Researcher: The target is a polyhydroxyalkanoic acid system protein from Hymenobacteraceae, possibly just one domain of it, and the binder is a nanobody.

Target sequence: MAKTLQYEGIKPEAFDQMKSKLKSFGLDLRENSGGFSEKGVSGKYNYSPENESLVLDELSVGFPASMMLSLDSLQQRMTEIVVQYGGRPKQ

Starting nanobody: QVKLEESGGGLVQAGRSLRLSCAASEHLDNFIAAGWFRQAPGKERESVAVINSRTGRTSYADSVKGRFTISRDNAKKTLYLQMNSLKPEDTAVYYCAAFDSENILNPSWGQGTQVTVSS

Structure prediction before any mutation:
């Protein structure tokens, strides 16, 4: 079941730090918005510094990453990273 | 950090077989998965085969299904790729990869072994 993940409370400095953490995980988010596709993991993101909000959409996990990672565990890991840097899931 | 060392590459005629080995410096069960990737000249590195360490489940790129088999020998800390019915399109440098849960999409790599398939 694909979901749009919405997060709030992410200050611009925190988003920059999150991009570095995601890069060590293997996902390179170079801009405030765009797409990613790496080893079968794909998605879109849009960060709004004005609203301090991040939207992740169209998340998918395929080969080879699906051998190690479910869509649900990817979503959980993204939430953990957001919380680590001061953000929270939008209700 | 884990050291991975591939061997078994070479020049082989189309239709023939080759078996690649990857010797690891630690037990493969220490990783969530291990796999083989390949990179042909001028192309990006692509997935070939992956084996899950816990379940032993395997999966393959469509281009190699039915021809290639990934396997492992945990006692020898070795990952294998049996490559049958080789085609010129299989020509590439083959890399062993070990996947860690912390950096799941950023695995440890070996140095690679060249496989060249002539017609």
């Amino acid at each position: 079941m694909a979901k749009t993940l919405q997060y709030e409370g992410i200050k611009p400095e925190a988003f920059d730090q999150m991009k570095s953490k995601l890069k060590s995980f293997g996902l390179d988010l170079r801009e405030n918005s765009g797409g990613f596709s790496e080893k079968g993991v794909s998605g879109k993101y849009n960060y709004s510094p004005e609203n301090e909000s991040l939207v992740l959409d169209e998340l998918s996990v395929g080969f080879p990453a699906s051998m190690m990672l479910s869509l649900d565990s990817l979503q959980q890991r993204m939430t953990e990273i957001v919380v680590q840097y001061g953000g929270r899931p939008k209700q | 950090q884990v050291k991975l060392e591939e061997s078994g590459g070479g020049l082989v005629q189309a239709g023939r077989s080759l078996r690649l080995s990857c010797a690891a410096s630690e037990h493969l069960d220490n990783f969530i998965a291990a796999g083989w990737f390949r990179q042909a000249p001028g192309k990006e590195r692509e997935s070939v085969a992956v084996i899950n360490s816990r379940t032993g489940r395997t999966s393959y790129a469509d281009s190699v299904k039915g021809r290639f088999t990934i396997s492992r020998d945990n006692a020898k800390k070795t990952l294998y790729l049996q490559m049958n019915s080789l085609k010129p399109e299989d020509t590439a440098v083959y890399y062993c990869a070990a996947f860690d849960s912390e950096n799941i999409l950023n695995p440890s790599w070996g140095q690679g072994t060249q496989v060249t398939v002539s017609s």

Numbering runs sequentially along each chain, not by an antibody scheme. What does the site look like?

Modeller: It includes the target's helical residues K23 to F25, P64 to M68 and R77, strand residues E38 and V41, and loop residues G26, L27, K39, F63 and L69. All the structures and effects on binding here are computational predictions, not measurements.

Researcher: Call the best design so far the reference, beginning with the starting nanobody. Does L105P, in CDR3, improve recognition of the target?

Modeller: No, predicted recognition is far worse. L105 rests against the target's F25, G26, L27, E38 and V41, and its backbone hydrogen-bonds to F25 and K39. The mutant has no reliable pose. Proline lacks both a backbone NH and leucine's reach, so it may undermine both kinds of contact.

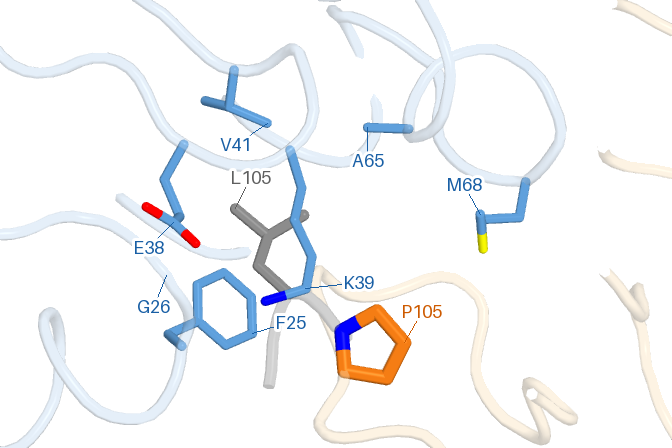
L105P near target F25, G26, E38, K39 and V41, with the old side chain gray, the new one orange and target residues blue. Throughout, dashed lines are the polar contacts of just the one model drawn; the text goes by what most predictions agree on, which may be fewer bonds.

Researcher: Will V50W, in CDR2, let the binder engage more strongly?

Modeller: No, far less strongly, by prediction. V50 lies against the target's M67, and with tryptophan the binder cannot be placed with confidence. The large rings probably do not fit where valine does.

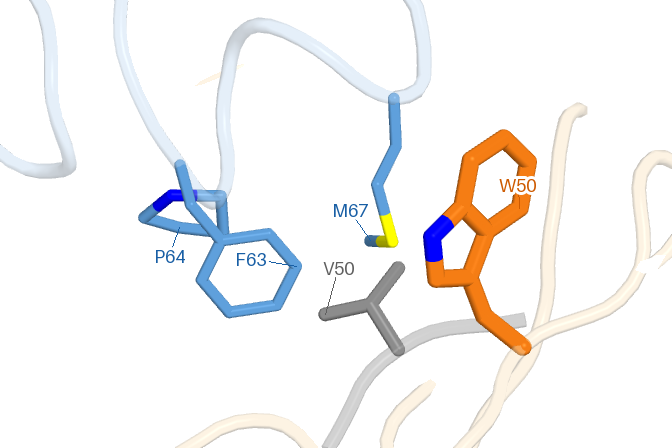
V50W beside target F63, P64 and M67.

Researcher: Would F99M, in CDR3, bind any differently from the reference?

Modeller: Yes, it is expected to bind much more weakly. F99 contacts the target's M68. Methionine reaches L69 too, but the pose shifts. The binder's F37 gains M67 and M68, and its N52 hydrogen-bonds to S73, while its I32 loses M68 and its S47 loses F63 and P64. The rigid ring may help seat the binder in a way a flexible chain cannot.

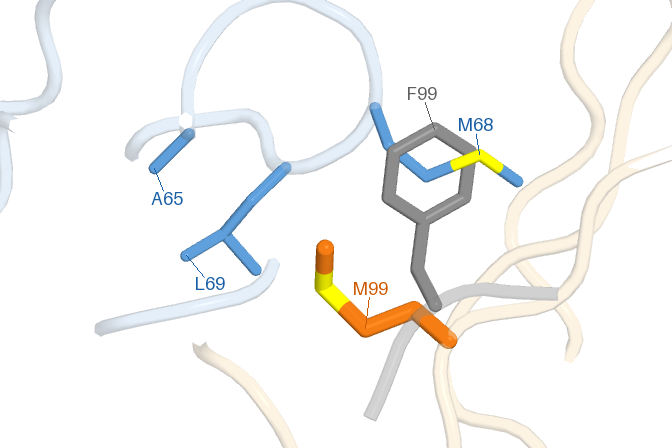
F99M near target A65, M68 and L69, with the old binder laid onto the new pose.

Researcher: With I32R in CDR1, plus R57W and S59T in CDR2, would the binder hold on more firmly?

Modeller: No, the predicted hold is far weaker. In the reference, I32 meets the target's M68, R57 grazes M67, and S59 sits against F63 and M67. The mutant yields no trustworthy pose. Either charge or bulk could disturb this hydrophobic patch, but the three changes cannot be separated.

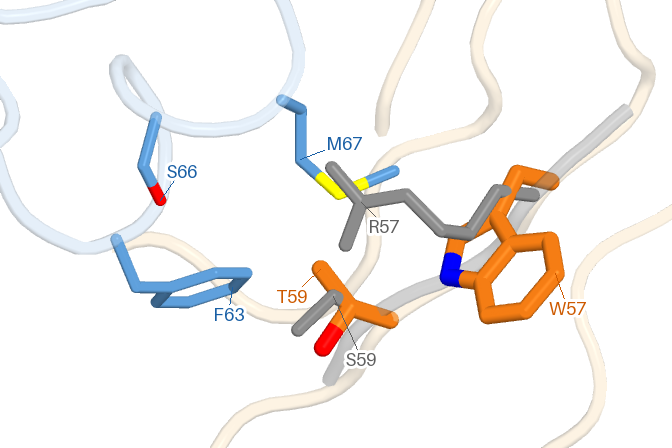
S59T and R57W near target F63, S66 and M67.

Researcher: What do you expect E102Q, in CDR3, to do to binding strength?

Modeller: Probably nothing. E102 forms a salt bridge and a backbone hydrogen bond with the target's R77, whereas neutral glutamine only brushes R77 and F25. The charge pair seems dispensable, perhaps because water competes for it. The reference keeps E102.

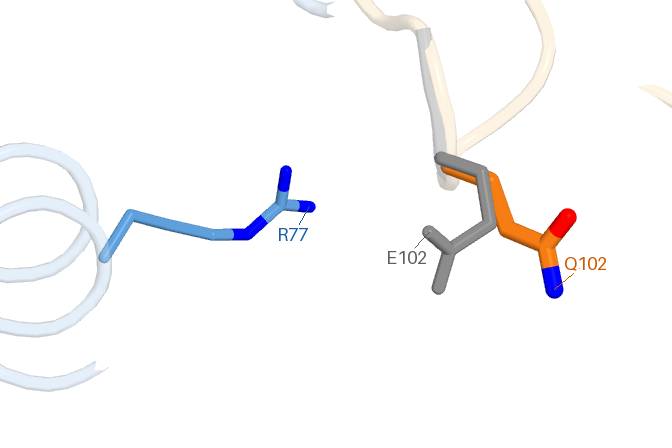
E102Q beside target R77.

Researcher: What is the net effect of I104F, also in CDR3?

Modeller: A net loss in computed binding. I104 nestles among the target's F25, M68 and L69. Phenylalanine keeps F25 and L69 but trades M68 for L74. The binder also loses E102's salt bridge to R77 and L105's packing against F25, suggesting that the ring disturbs its neighbours in the loop.

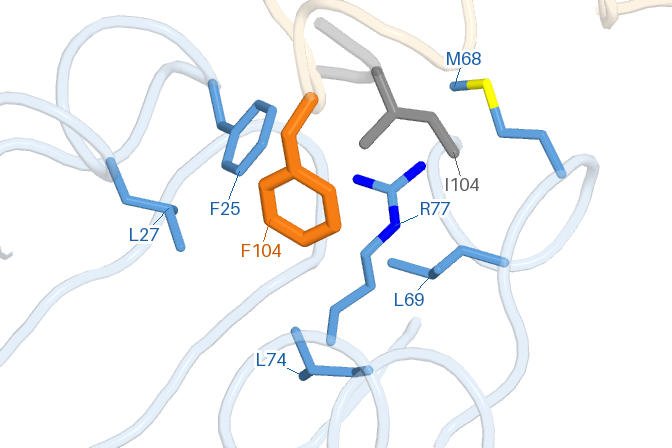
I104F among target F25, L27, M68, L69, L74 and R77.

Researcher: Does S59F improve recognition?

Modeller: No, modelled recognition falls sharply. The binder's small serine already touches the target's F63 and M67, and phenylalanine leaves no dependable pose. A ring might suit those partners chemically, but there seems to be no room for it.

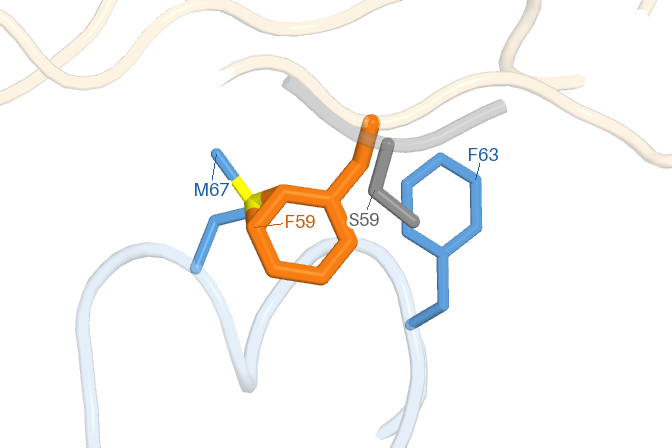
S59F beside target F63 and M67.

Researcher: Will F99K make the binder engage more strongly?

Modeller: No, predicted engagement is far weaker. The ring that lies against the target's M68 is gone, and no convincing pose emerges. Lysine shares methionine's flexibility and adds a charge that is probably costly beside a nonpolar partner.

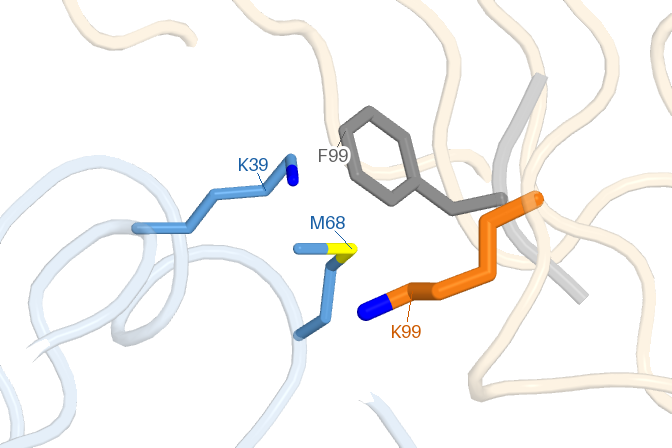
F99K near target K39 and M68, with the mutant laid onto the earlier design's pose.

Researcher: Would S59G bind any differently from the reference?

Modeller: Yes, more strongly in the prediction, so this mutant becomes the reference. Glycine only skims the target's F63 and M67, which serine presses against, but the binder's V50 now reaches F63. Removing the side chain plausibly lets the hydrophobic surfaces settle together, which also fits the result with phenylalanine.

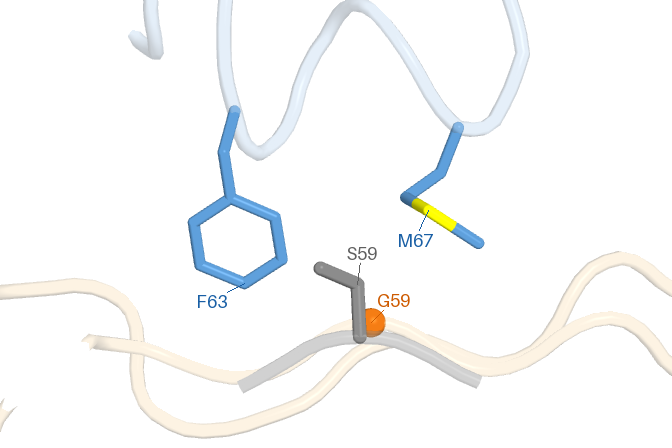
S59G beside target F63 and M67.

Researcher: With R57K and T58K in CDR2, together with L105F, would the hold be firmer?

Modeller: No, it is computed to be less firm. Position 57 still rests on the target's M67, and position 58 still only grazes it. F105 retains much of leucine's packing but loses L27 and the backbone hydrogen bonds to F25 and K39. The binder's framework F37 also loses K39 and P64, and its I104 loses F25. That casts suspicion on L105F, though the lysines may contribute.

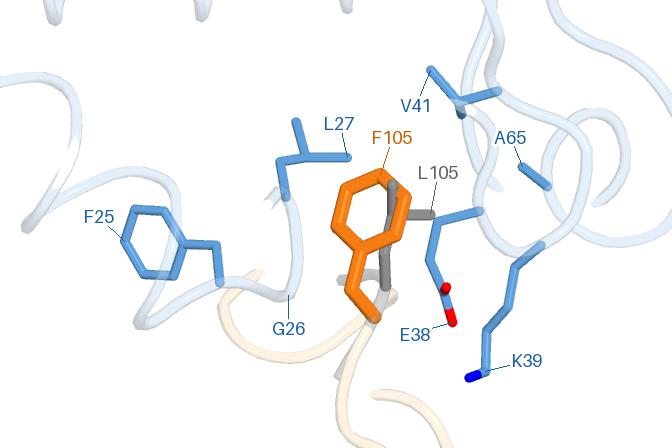
L105F among target F25, G26, L27, E38, K39 and V41.

Researcher: What do you expect from I32L and G59S combined with S101P in CDR3?

Modeller: Probably much weaker binding. L32 still meets the target's M68. Serine at 59 again presses on F63 and M67, while the binder's R57 loses M67. P101 makes no lasting contact, whereas S101's backbone hydrogen-bonds to R77. Undoing the glycine and constraining CDR3 could both hurt, but their shares are unknown.

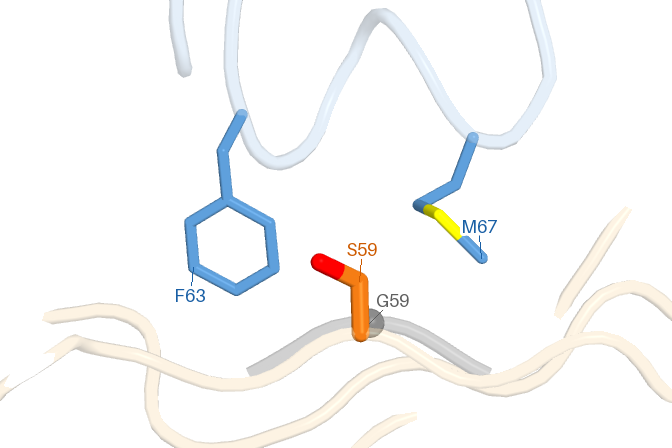
G59S beside target F63 and M67.

Researcher: What is the net effect of D100T, N103R and I104L, all in CDR3?

Modeller: A net gain in predicted binding, and all three carry into the new reference. Position 100 has no stable target contact either way, and position 103 still just brushes the target's S24 and F25. L104 keeps isoleucine's partners, F25, M68 and L69. The binder's S101 gains another hydrogen bond to R77, so the loop may sit better, but this mutant alone cannot credit any one change.

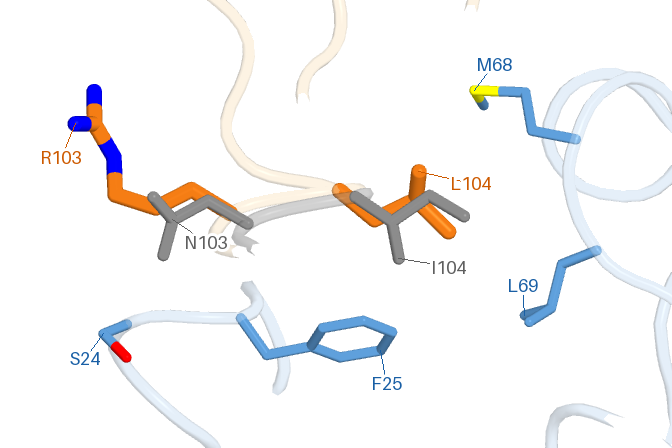
I104L and N103R near target S24, F25, M68 and L69.

Researcher: Does A33G, in CDR1, improve recognition?

Modeller: Yes, predicted recognition improves, and the reference now includes G33. Alanine's methyl group sits against the target's M68. Glycine hardly touches it, but the binder's V50 gains that contact. As at position 59, trimming a small side chain seems to let the target reach the valine.

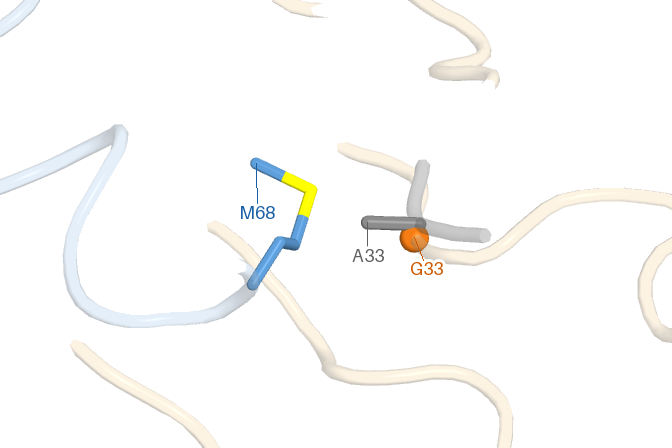
A33G beside target M68.

Researcher: Will L105Q let the binder engage more strongly?

Modeller: No, much less strongly in the model. Glutamine hydrogen-bonds to the backbone of the target's K23 and lies against S24 and G26, giving up leucine's contacts with F25, L27, E38, K39 and V41. The binder's L104 also loses F25, and its S101 loses a hydrogen bond to R77. A polar amide seems a poor replacement for a hydrophobic anchor.

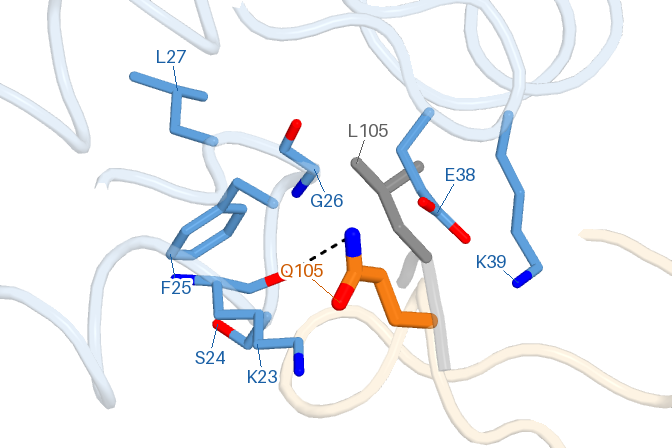
L105Q near target K23, S24, F25, G26, L27, E38 and K39.

Researcher: Would R103N bind any differently from the reference?

Modeller: Yes, it is predicted to bind more weakly. Both residues make only glancing contact with the target's S24 and F25, yet the binder's S101 loses a hydrogen bond to R77. This reversal isolates one of the three earlier CDR3 changes and suggests that arginine contributes. Its direct contacts do not explain why.

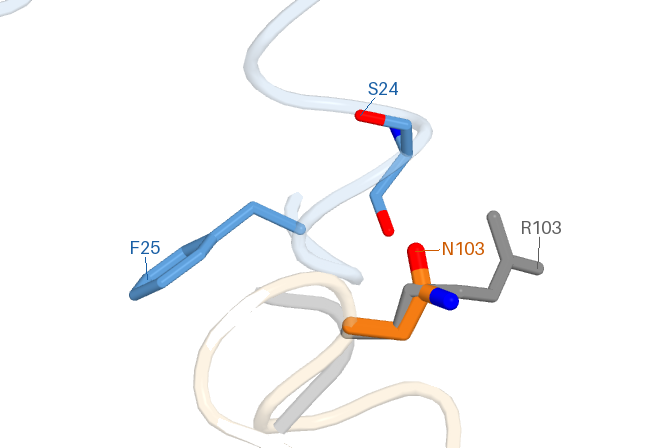
R103N beside target S24 and F25.

Researcher: With P107D, in CDR3, would the hold be firmer?

Modeller: No, the expected hold is far weaker. P107 lies against the target's K39, and aspartate keeps that contact and adds a salt bridge. However, the binder's R57 loses M67 and its S101 loses a hydrogen bond to R77. Proline's rigidity may matter more to the loop than a charge pair does.

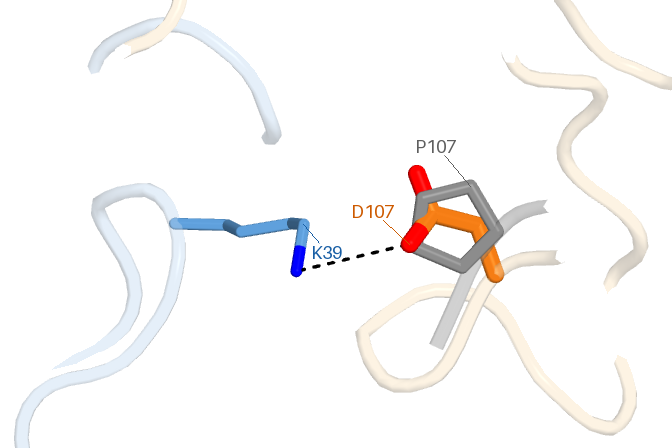
P107D beside target K39.

Researcher: What do you expect R57G, G59W and F99V together to do?

Modeller: Probably weaken binding greatly. In the reference, R57 hydrogen-bonds to the backbone of the target's S66 and rests on M67, G59 leaves room by F63 and M67, and F99 contacts M68. The mutant has no credible pose. Bulk at 59 and loss of the ring at 99 both echo earlier losses, though no single change can be blamed.

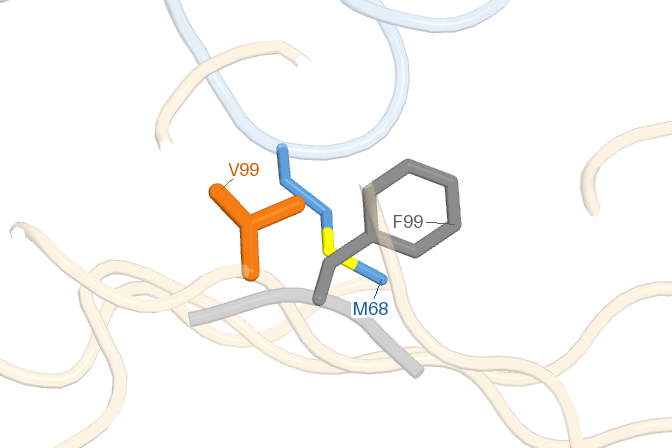
F99V beside target M68.

Researcher: Which design is best overall, and what does this target want?

Modeller: The best carries A33G, S59G, D100T, N103R and I104L. It is predicted to bind far better than the start, with a confidently modelled interface.

Final nanobody: QVKLEESGGGLVQAGRSLRLSCAASEHLDNFIGAGWFRQAPGKERESVAVINSRTGRTGYADSVKGRFTISRDNAKKTLYLQMNSLKPEDTAVYYCAAFTSERLLNPSWGQGTQVTVSS

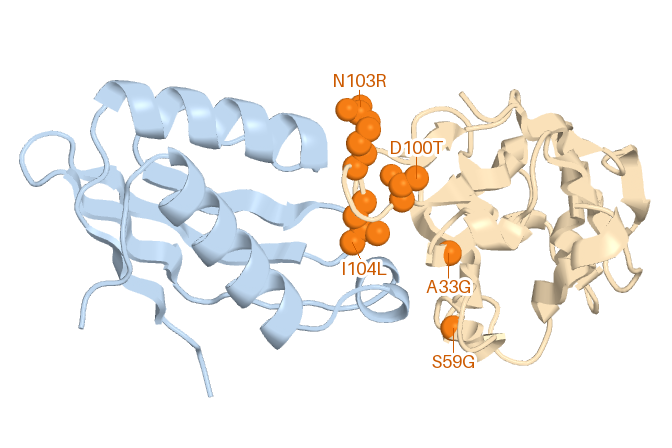
The whole final complex, with the target pale blue, the binder pale orange and side chains that differ from the start as orange spheres.

Modeller: The predictions favor a close hydrophobic fit around the target's F63, M67 and M68. On the binder, that means compact V50, aromatic F99 and aliphatic I32, with glycines at 33 and 59 apparently making room. In CDR3, they favor an aliphatic residue at 104 against the target's F25, M68 and L69, and leucine at 105, which combines packing with backbone hydrogen bonds to F25 and K39.

Around that core, they favor keeping the binder's R103 and P107, while its E102 charge appears optional. The binder's N52 and R57 hydrogen-bond to the target backbone at M67 and S66, its S101 to R77, and its N106 to the backbone at K23 and S24. Framework F37, S47 and W109 cover the target's K39, F63 and P64. None of these supporting residues is tested alone.

The predictions argue against large rings at binder positions 50, 59 and 104, flexible replacements for F99, proline or glutamine at 105, and trading P107 for a salt bridge.